The target was a LuxR family transcriptional regulator from Alphaproteobacteria, possibly a single domain of it, with the sequence: MPAASAPFQLTPTQIKVMRGVRSGQLNKQIAFELGIAEATVKAHMTALMRKLNVRNRTQVAIAAQEIALSGF

The starting design was a 119-residue nanobody (VHH) with the sequence: DVQLVESGGGLVQAGGSLRLSCAASGFIFSYSAMYWGRQAPGKGREWVSGINIRNGRIAYAKSVKGRFTISRDNAKNTLYLQMNNLKPEDTALYYCARSSIVSSEPDYWGQGTQVTVSS

Here is the predicted structure of the unmutated complex.
Amino acid sequence: MPAASAPFQLTPTQIKVMRGVRSGQLNKQIAFELGIAEATVKAHMTALMRKLNVRNRTQVAIAAQEIALSGF
Amino acid sequence: DVQLVESGGGLVQAGGSLRLSCAASGFIFSYSAMYWGRQAPGKGREWVSGINIRNGRIAYAKSVKGRFTISRDNAKNTLYLQMNNLKPEDTALYYCARSSIVSSEPDYWGQGTQVTVSS
Repeated sequence: MPAASAPFQLTPTQIKVMRGVRSGQLNKQIAFELGIAEATVKAHMTALMRKLNVRNRTQVAIAAQEIALSGF
Repeated sequence: DVQLVESGGGLVQAGGSLRLSCAASGFIFSYSAMYWGRQAPGKGREWVSGINIRNGRIAYAKSVKGRFTISRDNAKNTLYLQMNNLKPEDTALYYCARSSIVSSEPDYWGQGTQVTVSS
């Protein structure tokens, strides 16, 4: 098991944020569901956009749809 | 599904070079990363280098940066690791792996190819 794949991987929280965006949830709704602050969701969005190589929330939703259609 | 087959290992003297190949069969999902890892005798597995398939970003472990170069040939579906200025501490079983960026662990990996660096 390679221990050091983390630089490219989404964290479990980032995955949950991504899926919330795909489902049309607002950051406040995502924060409530995850039990974290909205500011924390915004920080995860920033990291998520970098890892997905996208520039905005709409592109996050598109990427999330592509990932879901691939069985993830 | 994806199968990964490493080749190019062998015995080499310190200061020498080797080029490892990882032939991938099957589709490489674009929201994934490919990695080279290694496991030295009596030690745990360590990450060596990786490439994000989506954006092409490359990362190296500190111990190999400047000596190793990862690259990928998309037409051949093959990942490479050029290893220069090899040291005895680079002796290990080298394996390639693929992981979706939404997974915490690799979903495919090869059996590995042995690299032995003599002093």

The site on the target comprised the N-terminal loop (Met1 to Ser5 and Pro7 to Leu10), the helical residues Ile15, Met18, Arg19, Arg50, Lys51, Leu52, Ala63, Glu66, Ile67 and Ser70, and the loop residues Asn53, Val54 and Phe72. Residues are numbered sequentially along each chain, not by an antibody scheme. All structures were predicted, and every binding outcome was inferred from them rather than measured. Each trial was compared with the parent sequence, meaning the best design at that point. The first parent sequence was the starting design, which could not be placed on the target with confidence.

In trial 1, Y31H/E105M likely worsened binding. The substitutions put a smaller, more polar ring in CDR1 and removed a negative charge from CDR3. Neither design had a reliable binding geometry, so contacts could not explain the decline.

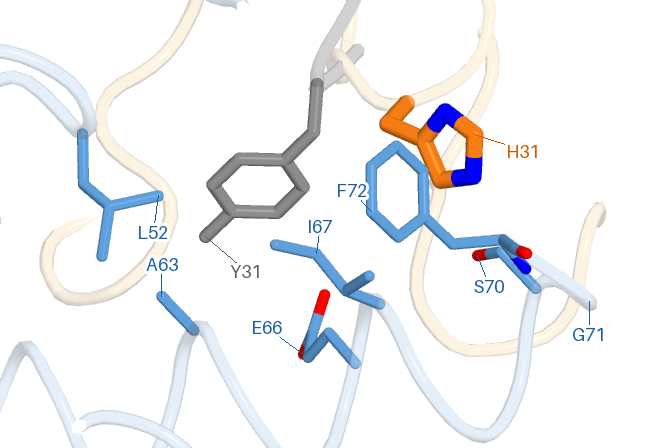
Y31H with target Leu52, Ala63, Glu66 and Ile67, colored as in all close-ups with the old side chain gray, the new one orange and target residues blue. Each close-up shows one of several predicted models, with close polar atoms joined by dashes; the text counts only contacts that most of the models share.

As a result of G50D/E105T in trial 2, predicted affinity decreased. A charged side chain was added where CDR2 had none, and the CDR3 glutamate became a short, neutral residue. The nanobody's placement remained uncertain, and the effects of the two substitutions could not be separated.

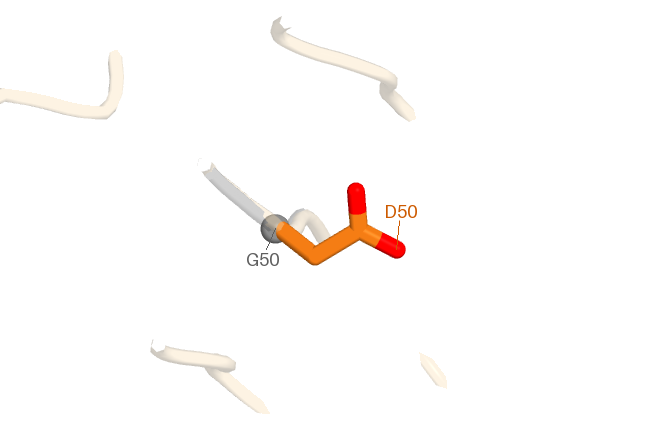
G50D, with the old binder laid onto the new pose and no target residue near enough to be drawn.

In the prediction for trial 3, N55S/V102T appeared to compromise binding. Serine shortened a polar CDR2 side chain, while threonine kept the branched shape of the CDR3 valine but exchanged a methyl group for a hydroxyl. No dependable contacts were available for either position.

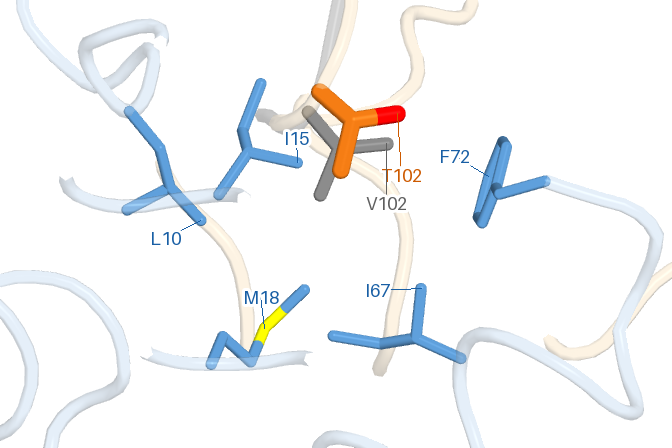
V102T with target Leu10, Ile15, Met18, Ile67 and Phe72.

Variant N55T/A59P, in trial 4, was modelled as a weaker binder. Proline restricts the backbone and removes an amide hydrogen, which may have disturbed CDR2, but the complex was too uncertain to support a structural explanation.

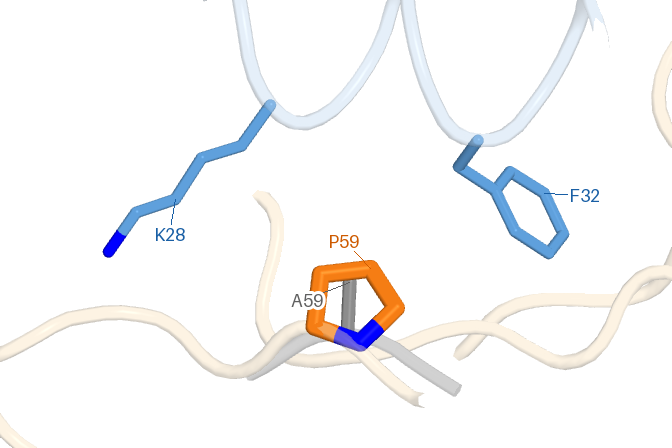
A59P with target Lys28 and Phe32, with the old binder laid onto the new pose.

With the parent sequence as the baseline, N55S alone lowered predicted affinity in trial 5. This substitution was therefore unfavorable even without V102T, although there was still no well-defined interface to show why.

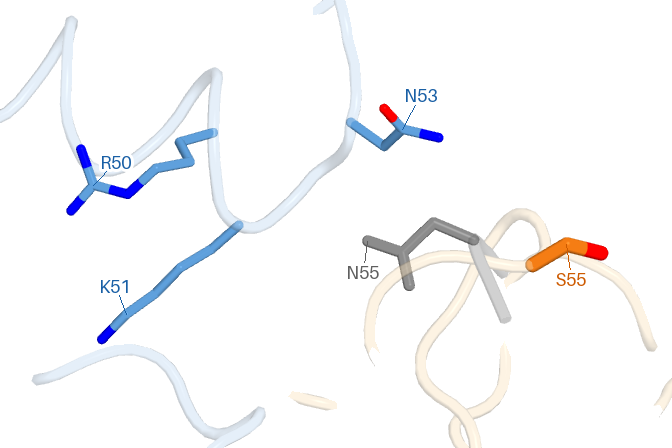
N55S with target Arg50, Lys51 and Asn53.

For F29L in trial 6, the prediction was worse binding. An aromatic CDR1 side chain became a smaller aliphatic one, and the binding mode stayed unresolved. The starting design remained the parent sequence.

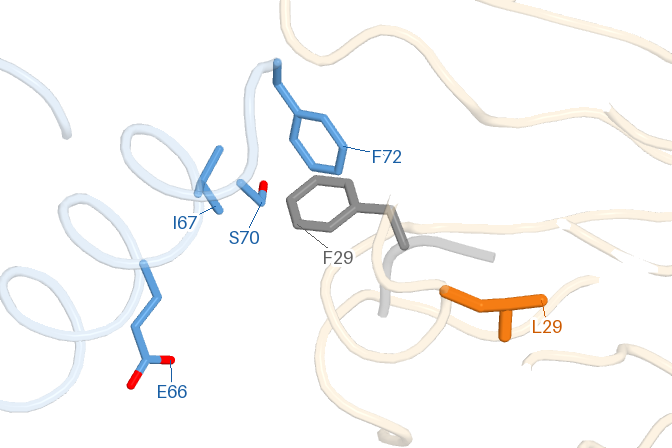
F29L with target Glu66, Ile67, Ser70 and Phe72.

As a result of R54A in trial 7, predicted affinity increased greatly. The nanobody now adopted a well-defined position on the target, with the backbone of Ala54 in CDR2 hydrogen bonded to target Asn53. Because a backbone bond does not require alanine, the benefit probably came from removing arginine. Its long, positively charged side chain may have kept CDR2 away from a target segment that carries Arg50 and Lys51. R54A was carried forward.

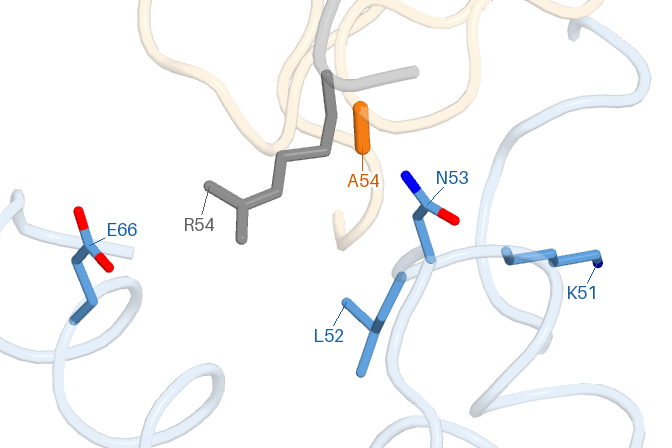
R54A with target Lys51, Leu52, Asn53 and Glu66.

As computed in trial 8, S100D appeared to compromise binding severely. Ser100 in CDR3 had rested against target Phe72, whereas the aspartate variant could not be positioned reliably. A carboxylate is costly to withdraw from water, and a phenyl ring would probably offer little in return.

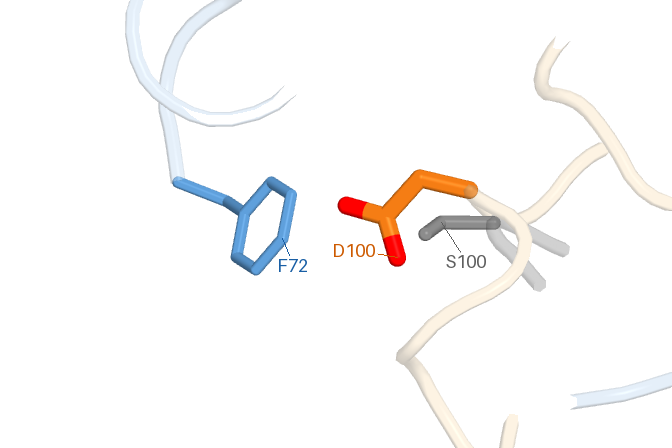
S100D with target Phe72.

Variant S99L/I101L, in trial 9, was predicted to be a much poorer binder. In the parent sequence, Ser99 hydrogen bonded to target Gln9, while Ile101 paired its backbone with that of target Leu10 and lay against target Leu10 and Leu52. The variant had no trustworthy interface. Loss of the serine hydroxyl, altered branching at position 101, or both could have been responsible.

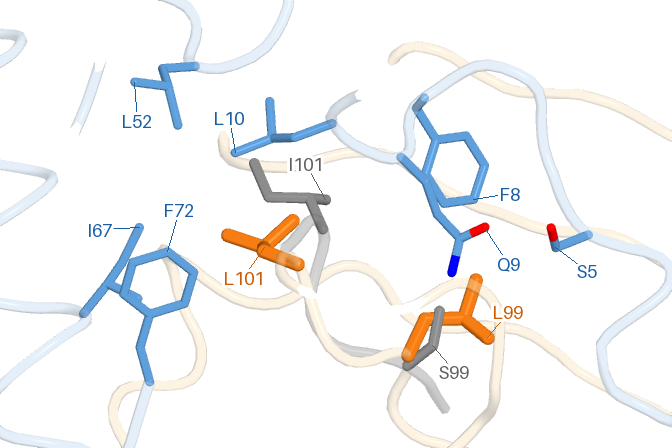
S99L and I101L with target Phe8, Gln9, Leu10 and Leu52.

Relative to the parent sequence, N52D/S103T sharply lowered predicted affinity in trial 10. Binder Asn52 had contacted target Phe8 and hydrogen bonded to the backbone of target Lys51, whereas binder Ser103 only grazed target Gln9. The variant's placement was uncertain. Aspartate cannot donate a hydrogen bond as the asparagine amide can, which made N52D the more plausible cause, though it was not tested alone.

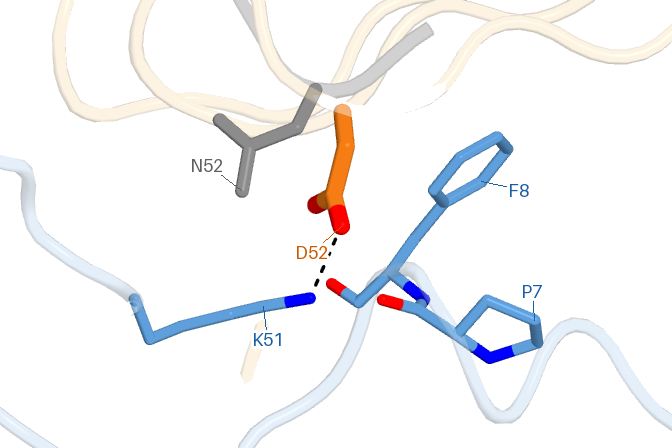
N52D with target Pro7, Phe8 and Lys51.

In trial 11, N55Y/V102F likely made binding far worse. Binder Asn55 had hydrogen bonded to the backbone of target Arg50 and leaned on target Asn53. Binder Val102 had sat among target Leu10, Ile15, Ile67 and Phe72, a hydrophobic cluster suited to a compact nonpolar group. With both replaced by aromatic residues, no convincing complex was obtained, perhaps because the hydrogen bond was lost or the cluster was overfilled.

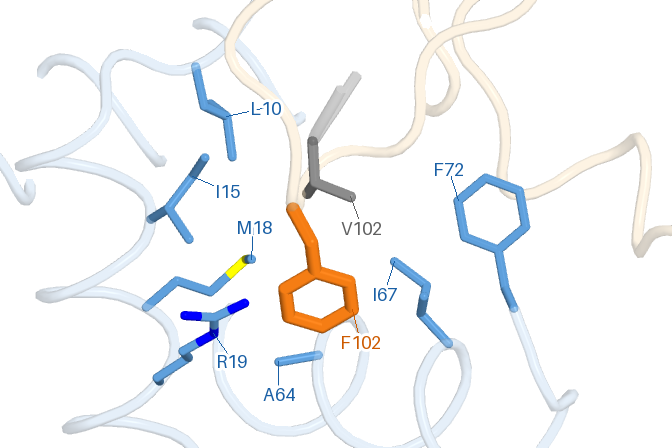
V102F with target Leu10, Ile15, Met18, Ile67 and Phe72.

As a result of R57Y in trial 12, expected affinity fell steeply. Binder Arg57 had lain close to the like charge of target Arg50, yet replacing it with tyrosine left the binding geometry undefined. Removing the repulsion was evidently not sufficient, and the bulky, rigid ring may have fitted poorly there.

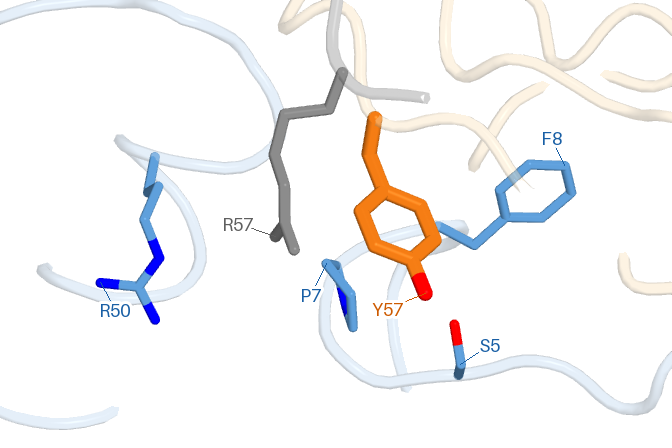
R57Y with target Ser5, Pro7, Phe8 and Arg50.

In the prediction for trial 13, R57D/I101L appeared to boost binding greatly. Binder Asp57 formed a salt bridge with target Arg50, turning a repulsion into an attraction, and also contacted target Phe8. Binder Leu101 kept the backbone hydrogen bond with target Leu10, but its packing shifted from target Leu10 and Leu52 to Phe8. Elsewhere, the backbone of binder Ser100 gained a hydrogen bond to target Gln9, while binder Trp47 and Val102 lost contact with target Pro7 and Leu10, respectively.

The salt bridge was the most plausible source of the gain and would explain why neutral tyrosine had not helped, but neither substitution was isolated. Both joined R54A in the parent sequence.

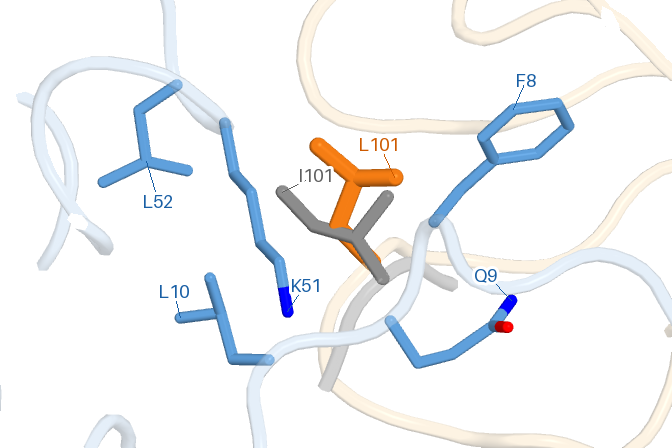
I101L with target Phe8, Gln9, Leu10, Lys51 and Leu52.

Variant N55S, in trial 14, was modelled as a severely compromised binder. Asn55 in the parent sequence still bonded to the backbone of target Arg50 and touched target Asn53, but with serine the complex became unreliable. Serine was probably too short to make the same bond. This agreed with trial 5, and the variants carrying threonine or tyrosine here had also fared worse, albeit alongside other substitutions.

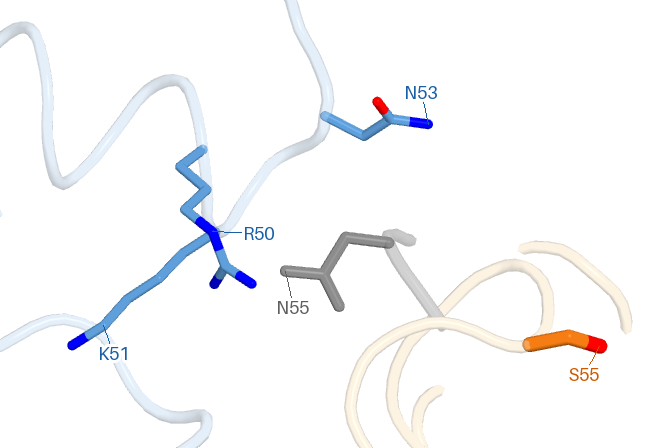
N55S with target Arg50, Lys51 and Asn53, with the variant laid onto the earlier design's pose.

With the parent sequence as the baseline, I58E/S100T lowered computed affinity in trial 15. Binder position 58 only brushed target Phe8, whether as isoleucine or glutamate. Binder Thr100 retained the backbone hydrogen bond to target Gln9 but lost the serine's contact with target Phe72, and binder Ile28 gained a contact with target Glu66. The added methyl group may have altered how CDR3 met the target's C-terminus, although a cost from the new glutamate could not be excluded. Neither substitution was kept.

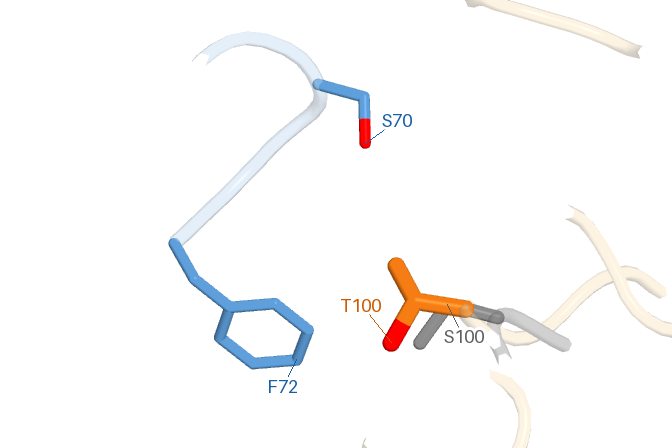
S100T with target Ser70 and Phe72.

For F29L/S99L in trial 16, the prediction was better binding. Binder Phe29 had lain against target Glu66, Ile67 and Ser70, whereas Leu29 met target Phe72. Binder Leu99 packed against target Gln9 in place of the serine's hydrogen bond, and the backbone bond from binder Ser100 to that glutamine was also lost. In the framework, Arg45 gained a hydrogen bond to the backbone of target Met1, and Trp47 regained contact with target Pro7.

The new contacts may have outweighed the lost bonds, but the gain could not be assigned to either substitution. F29L had been unfavorable alone in trial 6, as had S99L together with I101L in trial 9, suggesting that their effects depended on the surrounding sequence. Both were carried forward.

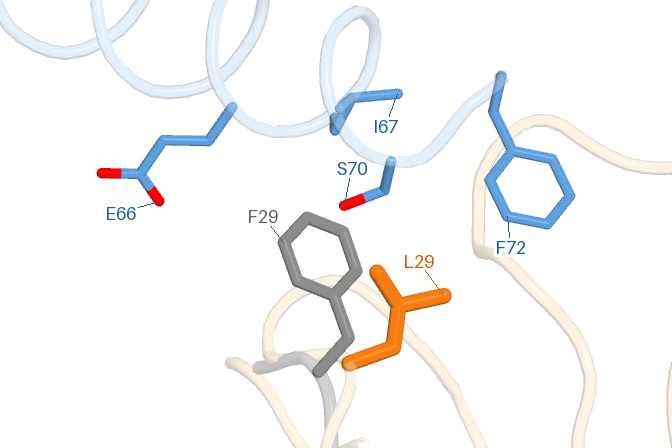
F29L with target Glu66, Ile67, Ser70 and Phe72.

The best design overall, F29L/R54A/R57D/S99L/I101L, had a confidently modelled interface and was predicted to bind far better than the starting design. Its sequence was: DVQLVESGGGLVQAGGSLRLSCAASGFILSYSAMYWGRQAPGKGREWVSGINIANGDIAYAKSVKGRFTISRDNAKNTLYLQMNNLKPEDTALYYCARLSLVSSEPDYWGQGTQVTVSS

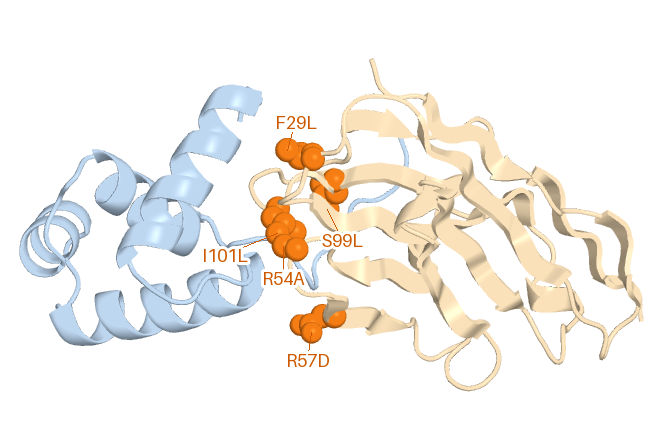
The whole final complex, with the target in pale blue, the binder in pale orange and the side chains that differ from the start as orange spheres.

Taken together, the predictions favored a CDR2 matched to target Arg50 through Asn53 in both charge and hydrogen bonding. This meant asparagines at binder positions 52 and 55 to bond to the target backbone, a small residue at 54, and aspartate at 57 opposite target Arg50. They also favored close packing around target Phe8, supplied by binder Ala33, Asn52, Asp57, Ala59 and Leu101.

In CDR3, the preferred arrangement had a small, neutral serine at 100 against target Phe72, an aliphatic residue at 101 pairing its backbone with target Leu10, and a compact valine at 102 against target Ile15, Ile67 and Phe72. Binder Tyr31 covered target Leu52, Ala63, Glu66 and Ile67, while framework Arg45, Trp47, Tyr95 and Trp109, with Tyr35, Glu105 and Pro106 from the CDRs, held the target's N-terminal loop. Leucines at binder positions 29 and 99 were favored as a pair once the other substitutions were present.

The predictions argued against arginine at binder position 54, serine at 55, tyrosine at 57 and aspartate at 100. Less certainly, because the evidence came from paired substitutions, they also disfavored a positive charge at 57, aspartate at 52, threonine at 100, and a polar or bulky aromatic side chain at 102.